User: The target is N-carbamoylsarcosine amidase from Glaciecola punicea: MPVFFSTVVYDNEKQASVFRQRLPALNILQRGSHWVNIHSSFSQYVNAHNVIEKHHPSAFFGTSLASQLLGLNIDTLIITGLTTSGCVRATCVDALQHNFMCIVVPEACGDRNPDAHDMSLHDMHAKYGQVLPLSEVLKYLNQNSVKVLK
The starting design is a 73-residue minibinder: ERKLAVLVVNANVLGALVPKEEYEEEDEDGDIITVYRFGEDEGYVITKDEIDAIPDAMTDIIQDAIDNDDDDD

Structure prediction before any mutation:
Amino acid sequence: MPVFFSTVVYDNEKQASVFRQRLPALNILQRGSHWVNIHSSFSQYVNAHNVIEKHHPSAFFGTSLASQLLGLNIDTLIITGLTTSGCVRATCVDALQHNFMCIVVPEACGDRNPDAHDMSLHDMHAKYGQVLPLSEVLKYLNQNSVKVLK
Amino acid sequence: ERKLAVLVVNANVLGALVPKEEYEEEDEDGDIITVYRFGEDEGYVITKDEIDAIPDAMTDIIQDAIDNDDDDD
Repeated sequence: MPVFFSTVVYDNEKQASVFRQRLPALNILQRGSHWVNIHSSFSQYVNAHNVIEKHHPSAFFGTSLASQLLGLNIDTLIITGLTTSGCVRATCVDALQHNFMCIVVPEACGDRNPDAHDMSLHDMHAKYGQVLPLSEVLKYLNQNSVKVLK
Repeated sequence: ERKLAVLVVNANVLGALVPKEEYEEEDEDGDIITVYRFGEDEGYVITKDEIDAIPDAMTDIIQDAIDNDDDDD
């Protein structure tokens, strides 16, 4: 099963200028800084081919993600990461728009605002994909017996 | 049967959950917990244990995804 990581990386001030004006903290994400490095928890899983550099909330917007998933005959994307109300939600919506089934694992998603986290999970489950608890996803991956993609 | 992939969105920004403040407070059971405040004015309050559990859940999914790939060959 393929695994991808996204990172936010900026080369110059013209990339995502509106987004960075709204969220000035993004400006530390400069190429070559330690802020853009994949977290050390994932070092053993990273290779030359599975890191997606992005500038905006969605991991699909302006990236090769959709074409890579299609080239691998992927139809379903398990989404984890940060933040639940921001980039996770935006990526889930774009996955739907690219005709991918989207599974969101709430225990593997985080947000600074717990109300935004809960409401975004609710909306994603209702409209865009399927929110499945970690235990159900792990069961599905190990036993291949759970076909719970309504 | 579905063909799956796993994505970790913003795998560089586990540090984006860096708080403005770190302090102790008492939970409902009377235990002292470490708490993080985010934001300047309103602030969001999340416990250290809640934040630390997120990467563990990601790693569990990733490891199972990789182990499953080996069984198909």
How does it sit?

Reply: Every structure and binding outcome here is a computed prediction, with nothing measured. The binder's first strand, Lys3 to Val9, pairs with the target backbone on both sides, along Pro2 to Ser6 and Asp75 to Leu82. The following loop reaches target Trp35 and His39, while a binder helix covers target Phe42, Tyr45 and Leu134.

User: What does p.Glu1Gln/p.Asn10Ala do to the binder?

Reply: It ranks lower, with no reliable bound structure. Binder Glu1 only grazes the target, but Asn10 hydrogen-bonds to target Lys54 and the Leu82 backbone. Alanine lacks that polar side chain, which may explain the drop.

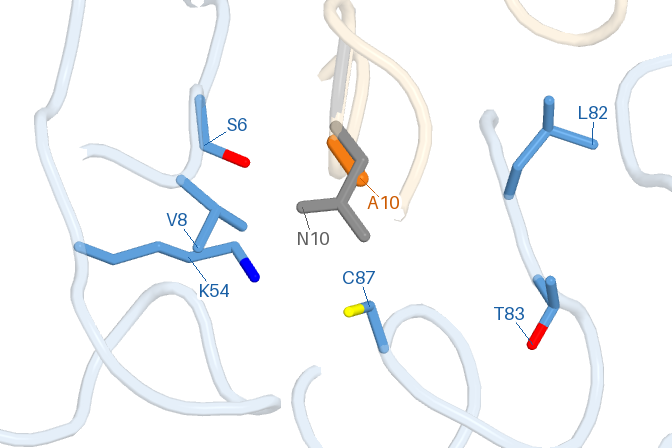
Binder p.Asn10Ala near target Ser6, Lys54 and Leu82, with the old side chain gray, the new one orange and target residues blue. The close-ups each come from a single predicted structure, whose polar contacts are dashed; only those that persist from model to model count as bonds in the text.

User: And p.Lys3Arg/p.Ala5Ser/p.Val13Trp/p.Leu14Phe?

Reply: This mutant is predicted to diminish binding, and its placement is uncertain. Serine puts a hydroxyl where binder Ala5 meets nonpolar target Pro2 and Ile74, and two aromatics could crowd the loop by target Leu82. Neither explanation is isolated.

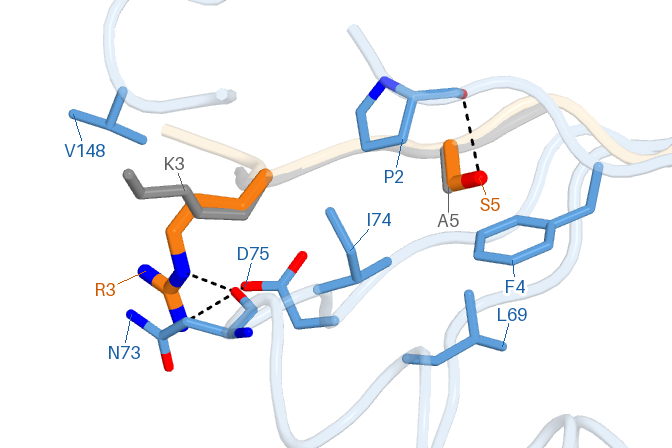
Binder p.Lys3Arg/p.Ala5Ser near target Pro2, Ile74 and Asp75.

User: What about p.Val6Leu/p.Leu14Lys?

Reply: It ranks about level with the baseline. Binder Leu6 keeps valine's backbone bonds and its contacts with target Val3 and Ile78. Binder residue 14 trades target His39, Phe42 and Leu82 for Trp35, so its original packing seems dispensable.

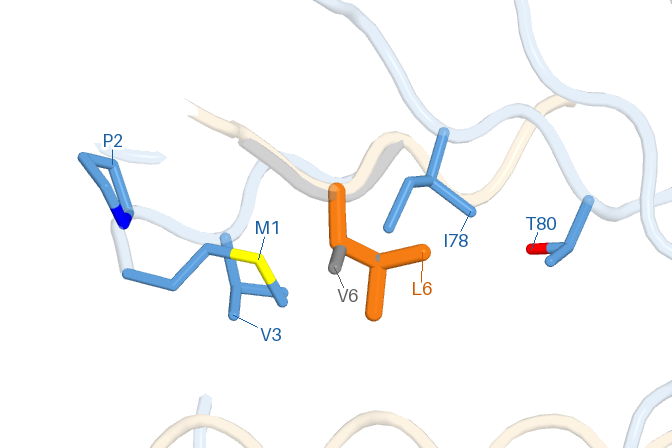
Binder p.Val6Leu near target Val3 and Ile78.

User: How does p.Asn10Asp/p.Leu14Ser fare?

Reply: Predicted binding is essentially unchanged. Binder Asp10 forms a salt bridge with target Lys54 and a hydrogen bond to Ser6, perhaps offsetting the lost bond to Leu82. Binder Ser14 gives up leucine's packing and merely brushes target Leu29.

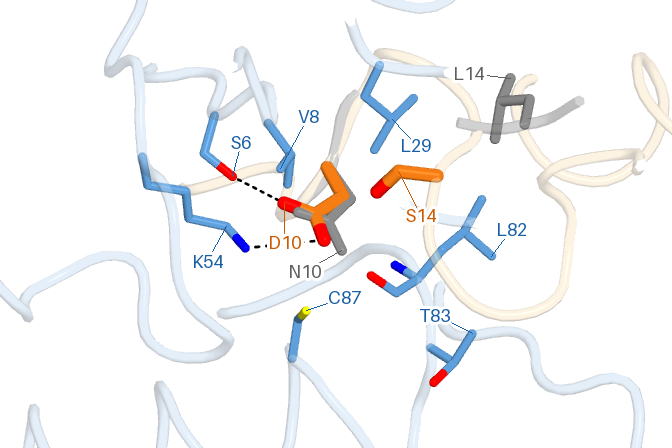
Binder p.Asn10Asp/p.Leu14Ser near target Ser6, Leu29 and Lys54.

User: And p.Leu4Ile/p.Leu7Phe/p.Ala11Asn/p.Tyr44Phe?

Reply: The mutant ranks lower and yields no dependable complex. In the baseline, binder Leu4 and Leu7 anchor the strand, Tyr44 touches target Asn113, and Ala11 nestles against target Phe5, Ile38 and Phe42. Polar asparagine might suit that nook poorly, but any of the four could be responsible.

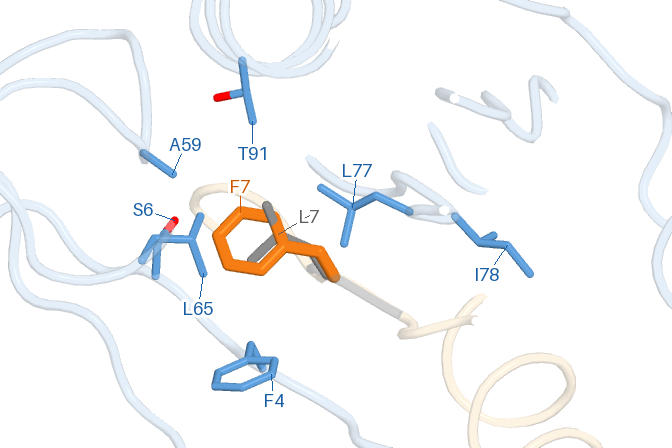
Binder p.Leu7Phe near target Phe4, Leu65 and Leu77.

User: What comes of p.Phe38Asp/p.Asn68Leu?

Reply: The ranking holds steady. Binder residue 38 swaps packing against target Arg112 for a salt bridge with it. In the binder helix, Leu68 replaces a hydrogen bond to the target Leu141 backbone with contacts to Met1 and Asn144.

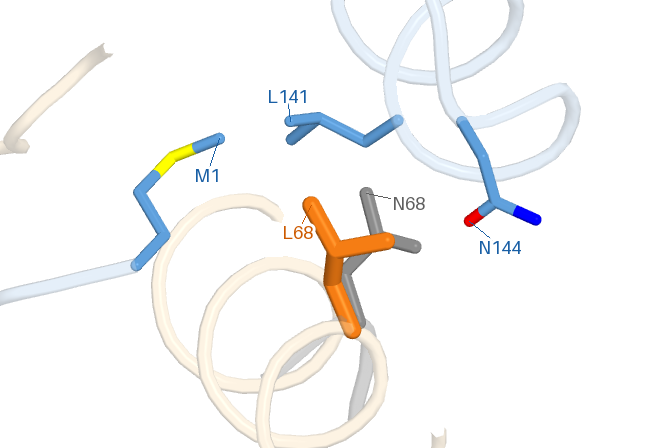
Binder p.Asn68Leu near target Met1, Leu141 and Asn144.

User: And p.Leu7Phe/p.Asp64Glu?

Reply: It ranks about the same. Binder Phe7 retains leucine's contacts and adds target Ser6, Ala59 and Leu65, so the ring appears to fit, making it a weaker suspect for the earlier drop. Binder Glu64 touches target Asn142 without aspartate's hydrogen bond.

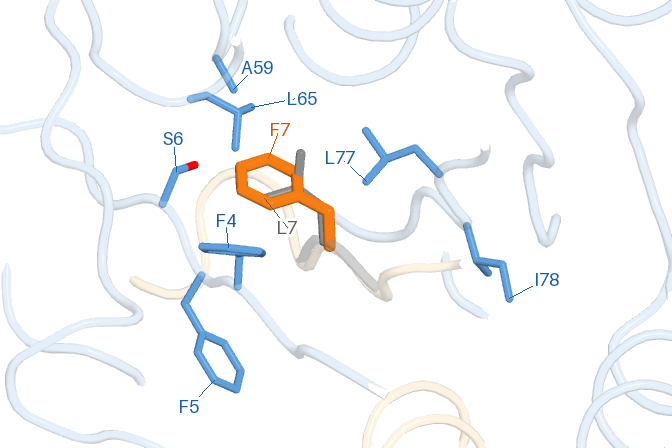
Binder p.Leu7Phe near target Ser6, Ala59 and Leu65.

User: What about p.Lys3Glu/p.Val6Ala?

Reply: The pair is predicted to diminish binding. Backbone pairing survives, but binder Ala6 no longer reaches target Val3 and Ile78, as valine and leucine do. That gap is a plausible cause, although binder Glu3 also brings negative charge near target Asp75.

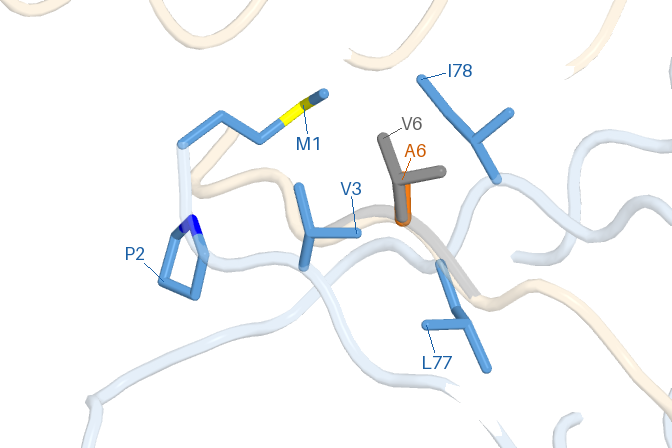
Binder p.Val6Ala near target Val3 and Ile78.

User: How about p.Ala57Lys/p.Asn68Leu?

Reply: It ranks higher and becomes the baseline. In the binder helix, Lys57 keeps alanine's contacts with target Glu107 and Ala108, and its long chain also reaches Leu134. Binder Leu68 now rests against target Leu141. Since Leu68 brings no gain alongside Asp38, lysine may matter more, though neither appears alone.

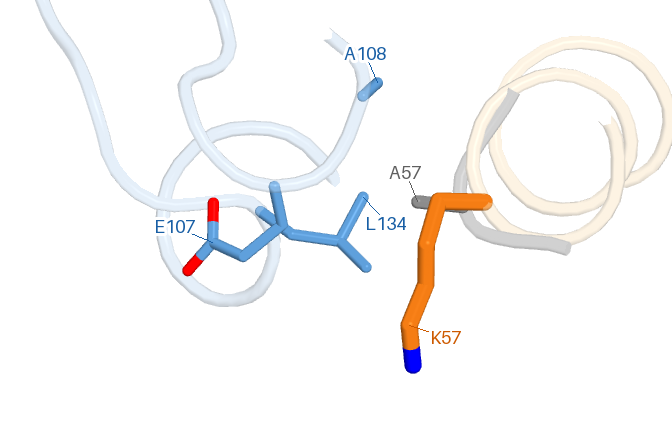
Binder p.Ala57Lys near target Glu107, Ala108 and Leu134.

User: And p.Asn12Gln/p.Pro55Ile?

Reply: This is predicted to boost binding greatly, and both mutations carry forward. Compared with the baseline's asparagine, the longer binder Gln12 adds hydrogen bonds to target Thr7 and the Val8 backbone. Binder Ile55 keeps proline's contacts with target His39 and Phe42, loses Ser41, and may steady the helix. Their shares cannot be separated.

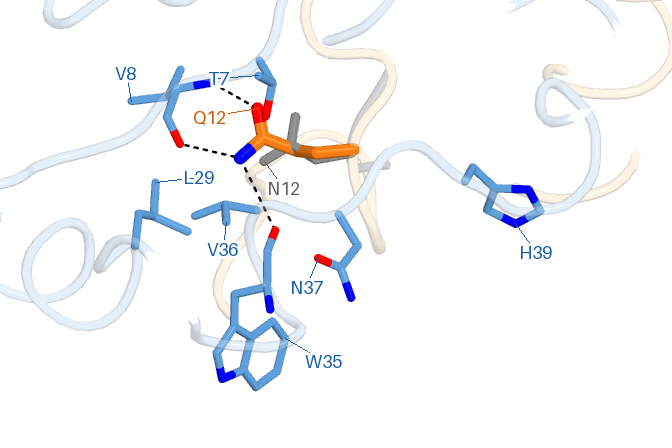
Binder p.Asn12Gln near target Thr7, Val8 and Trp35.

User: What does p.Ala5Met/p.Ala11His do?

Reply: It ranks far lower. Binder Met5 loses the backbone bonds to target Thr76 and Ile78, contacting Met1, Ile78 and Tyr140 instead. Binder His11 loses alanine's packing and its bond to target His39. Extra bulk seems to dislodge the strand and loop.

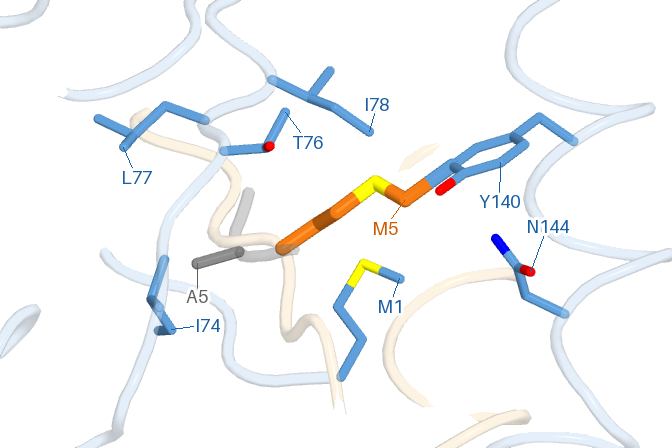
Binder p.Ala5Met near target Met1, Ile78 and Tyr140.

User: And p.Ala11Ser/p.Gly15Ala?

Reply: Binding is predicted to diminish, and the contacts do not clearly show why. Binder Ser11 keeps alanine's partners, and Ala15 gains target Trp35 while binder Leu14 loses it. The hydroxyl may sit poorly in its nonpolar surroundings, or the loop may need glycine's flexibility.

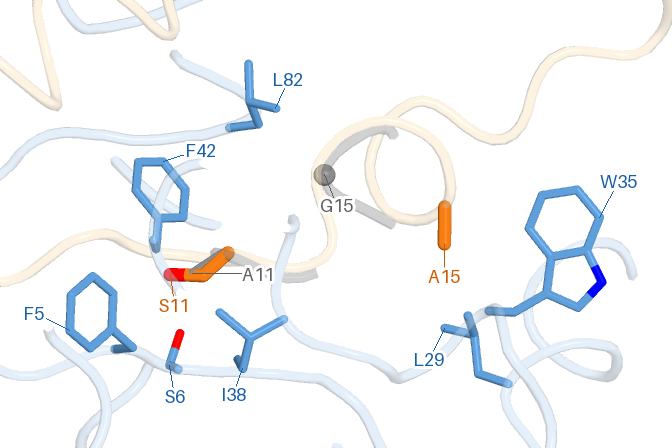
Binder p.Ala11Ser/p.Gly15Ala near target Phe5, Trp35 and Phe42.

User: What about p.Ala5Met/p.Ala11Asn/p.Ile46Asn/p.Ile61Leu?

Reply: This falls far below the baseline. Here binder Met5 keeps its strand pairing and adds target Leu69 and Leu77, while Asn46 bonds to the target Asp111 backbone. However, binder Asn11 retains only target Ile38, and Leu61 loosens isoleucine's hold on target Val105 and Leu134. Those losses probably outweigh the gains.

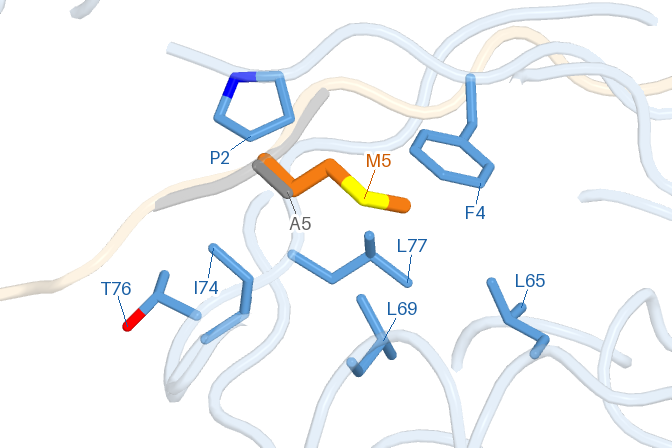
Binder p.Ala5Met near target Phe4, Leu69 and Leu77.

User: And p.Arg2Leu/p.Tyr44Trp/p.Ile54Leu/p.Ile61Asp?

Reply: It is predicted to diminish binding sharply. Binder Asp61 loses target Val105 and sits near the like charge of Glu107, a likely penalty. Binder Trp44 also loses the hydrogen bond to target Asn113, while Leu2 shifts from target Met101 to Tyr140 and Leu54 adds target Leu82.

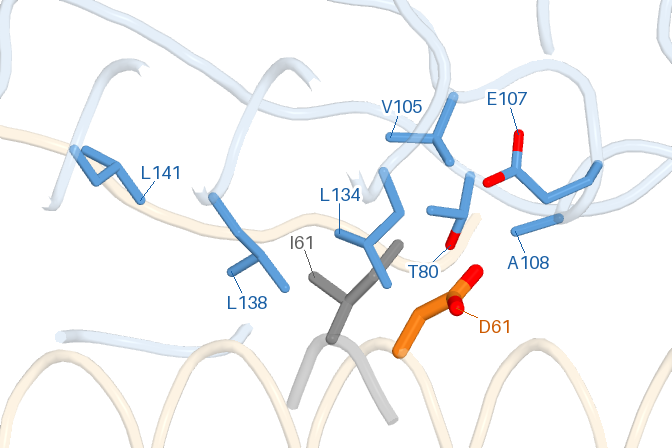
Binder p.Ile61Asp near target Val105, Glu107 and Leu134.

User: How does p.Ala11Gly/p.Ile55Thr fare?

Reply: It ranks lower. Binder Gly11 preserves the backbone bonds but has no methyl to meet target Phe5, Ile38 and Phe42. Binder Thr55 keeps target Phe42 but loses His39. Reduced packing at either site could account for it.

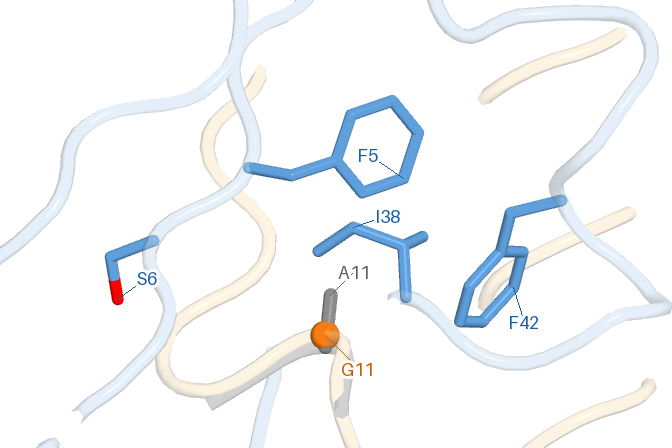
Binder p.Ala11Gly near target Phe5, Ile38 and Phe42.

User: And p.Glu1Gly/p.Val45Thr/p.Ile62Val/p.Asp64Ala?

Reply: These are predicted to boost binding and enter the baseline. Binder residues 1 and 45 hardly engage the target. Binder Val62 keeps target Val3, Phe5 and Tyr45 but loses Phe42, and Ala64 keeps only target Leu141. Those contacts do not explain the gain, though removing a charge beside target leucines might help.

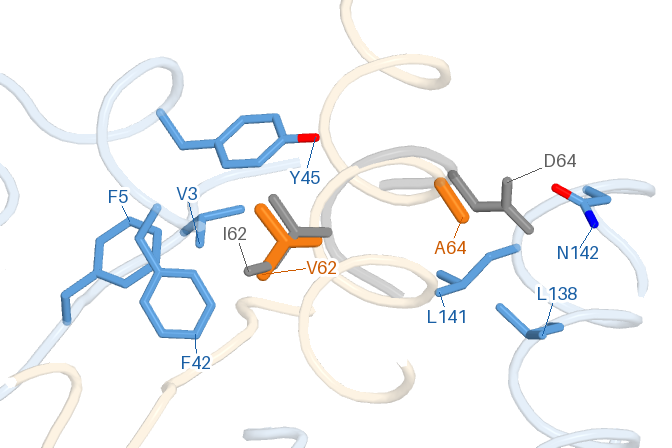
Binder p.Ile62Val/p.Asp64Ala near target Val3, Tyr45 and Leu141.

User: Which design is best overall?

Reply: That last mutant ranks far higher than the start and has a confidently predicted interface. It carries p.Glu1Gly/p.Asn12Gln/p.Val45Thr/p.Pro55Ile/p.Ala57Lys/p.Ile62Val/p.Asp64Ala/p.Asn68Leu.
Its sequence is: GRKLAVLVVNAQVLGALVPKEEYEEEDEDGDIITVYRFGEDEGYTITKDEIDAIIDKMTDIVQAAIDLDDDDD

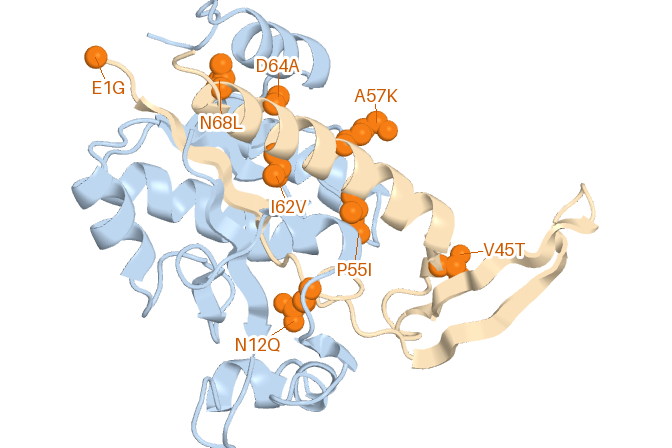
The final complex, with the target pale blue, the binder pale orange and side chains that differ from the start as orange spheres.

User: What does this target want from a binder?

Reply: The predictions favor a strand paired on both edges, with alanine at binder position 5, valine or leucine at 6, and leucine or phenylalanine at 7. In the binder loop, they favor asparagine or aspartate at 10 for target Lys54, alanine at 11 and glutamine at 12, while 14 is permissive. In the binder helix, they favor isoleucine at 55 and 61, lysine at 57, and nonpolar residues at 62, 64 and 68.

These preferences are inferred from combined mutations. On that evidence, avoid replacing binder Ala5 or Ala11, shrinking position 6, stripping the polar group from 10, or placing an acid at 61 beside target Glu107.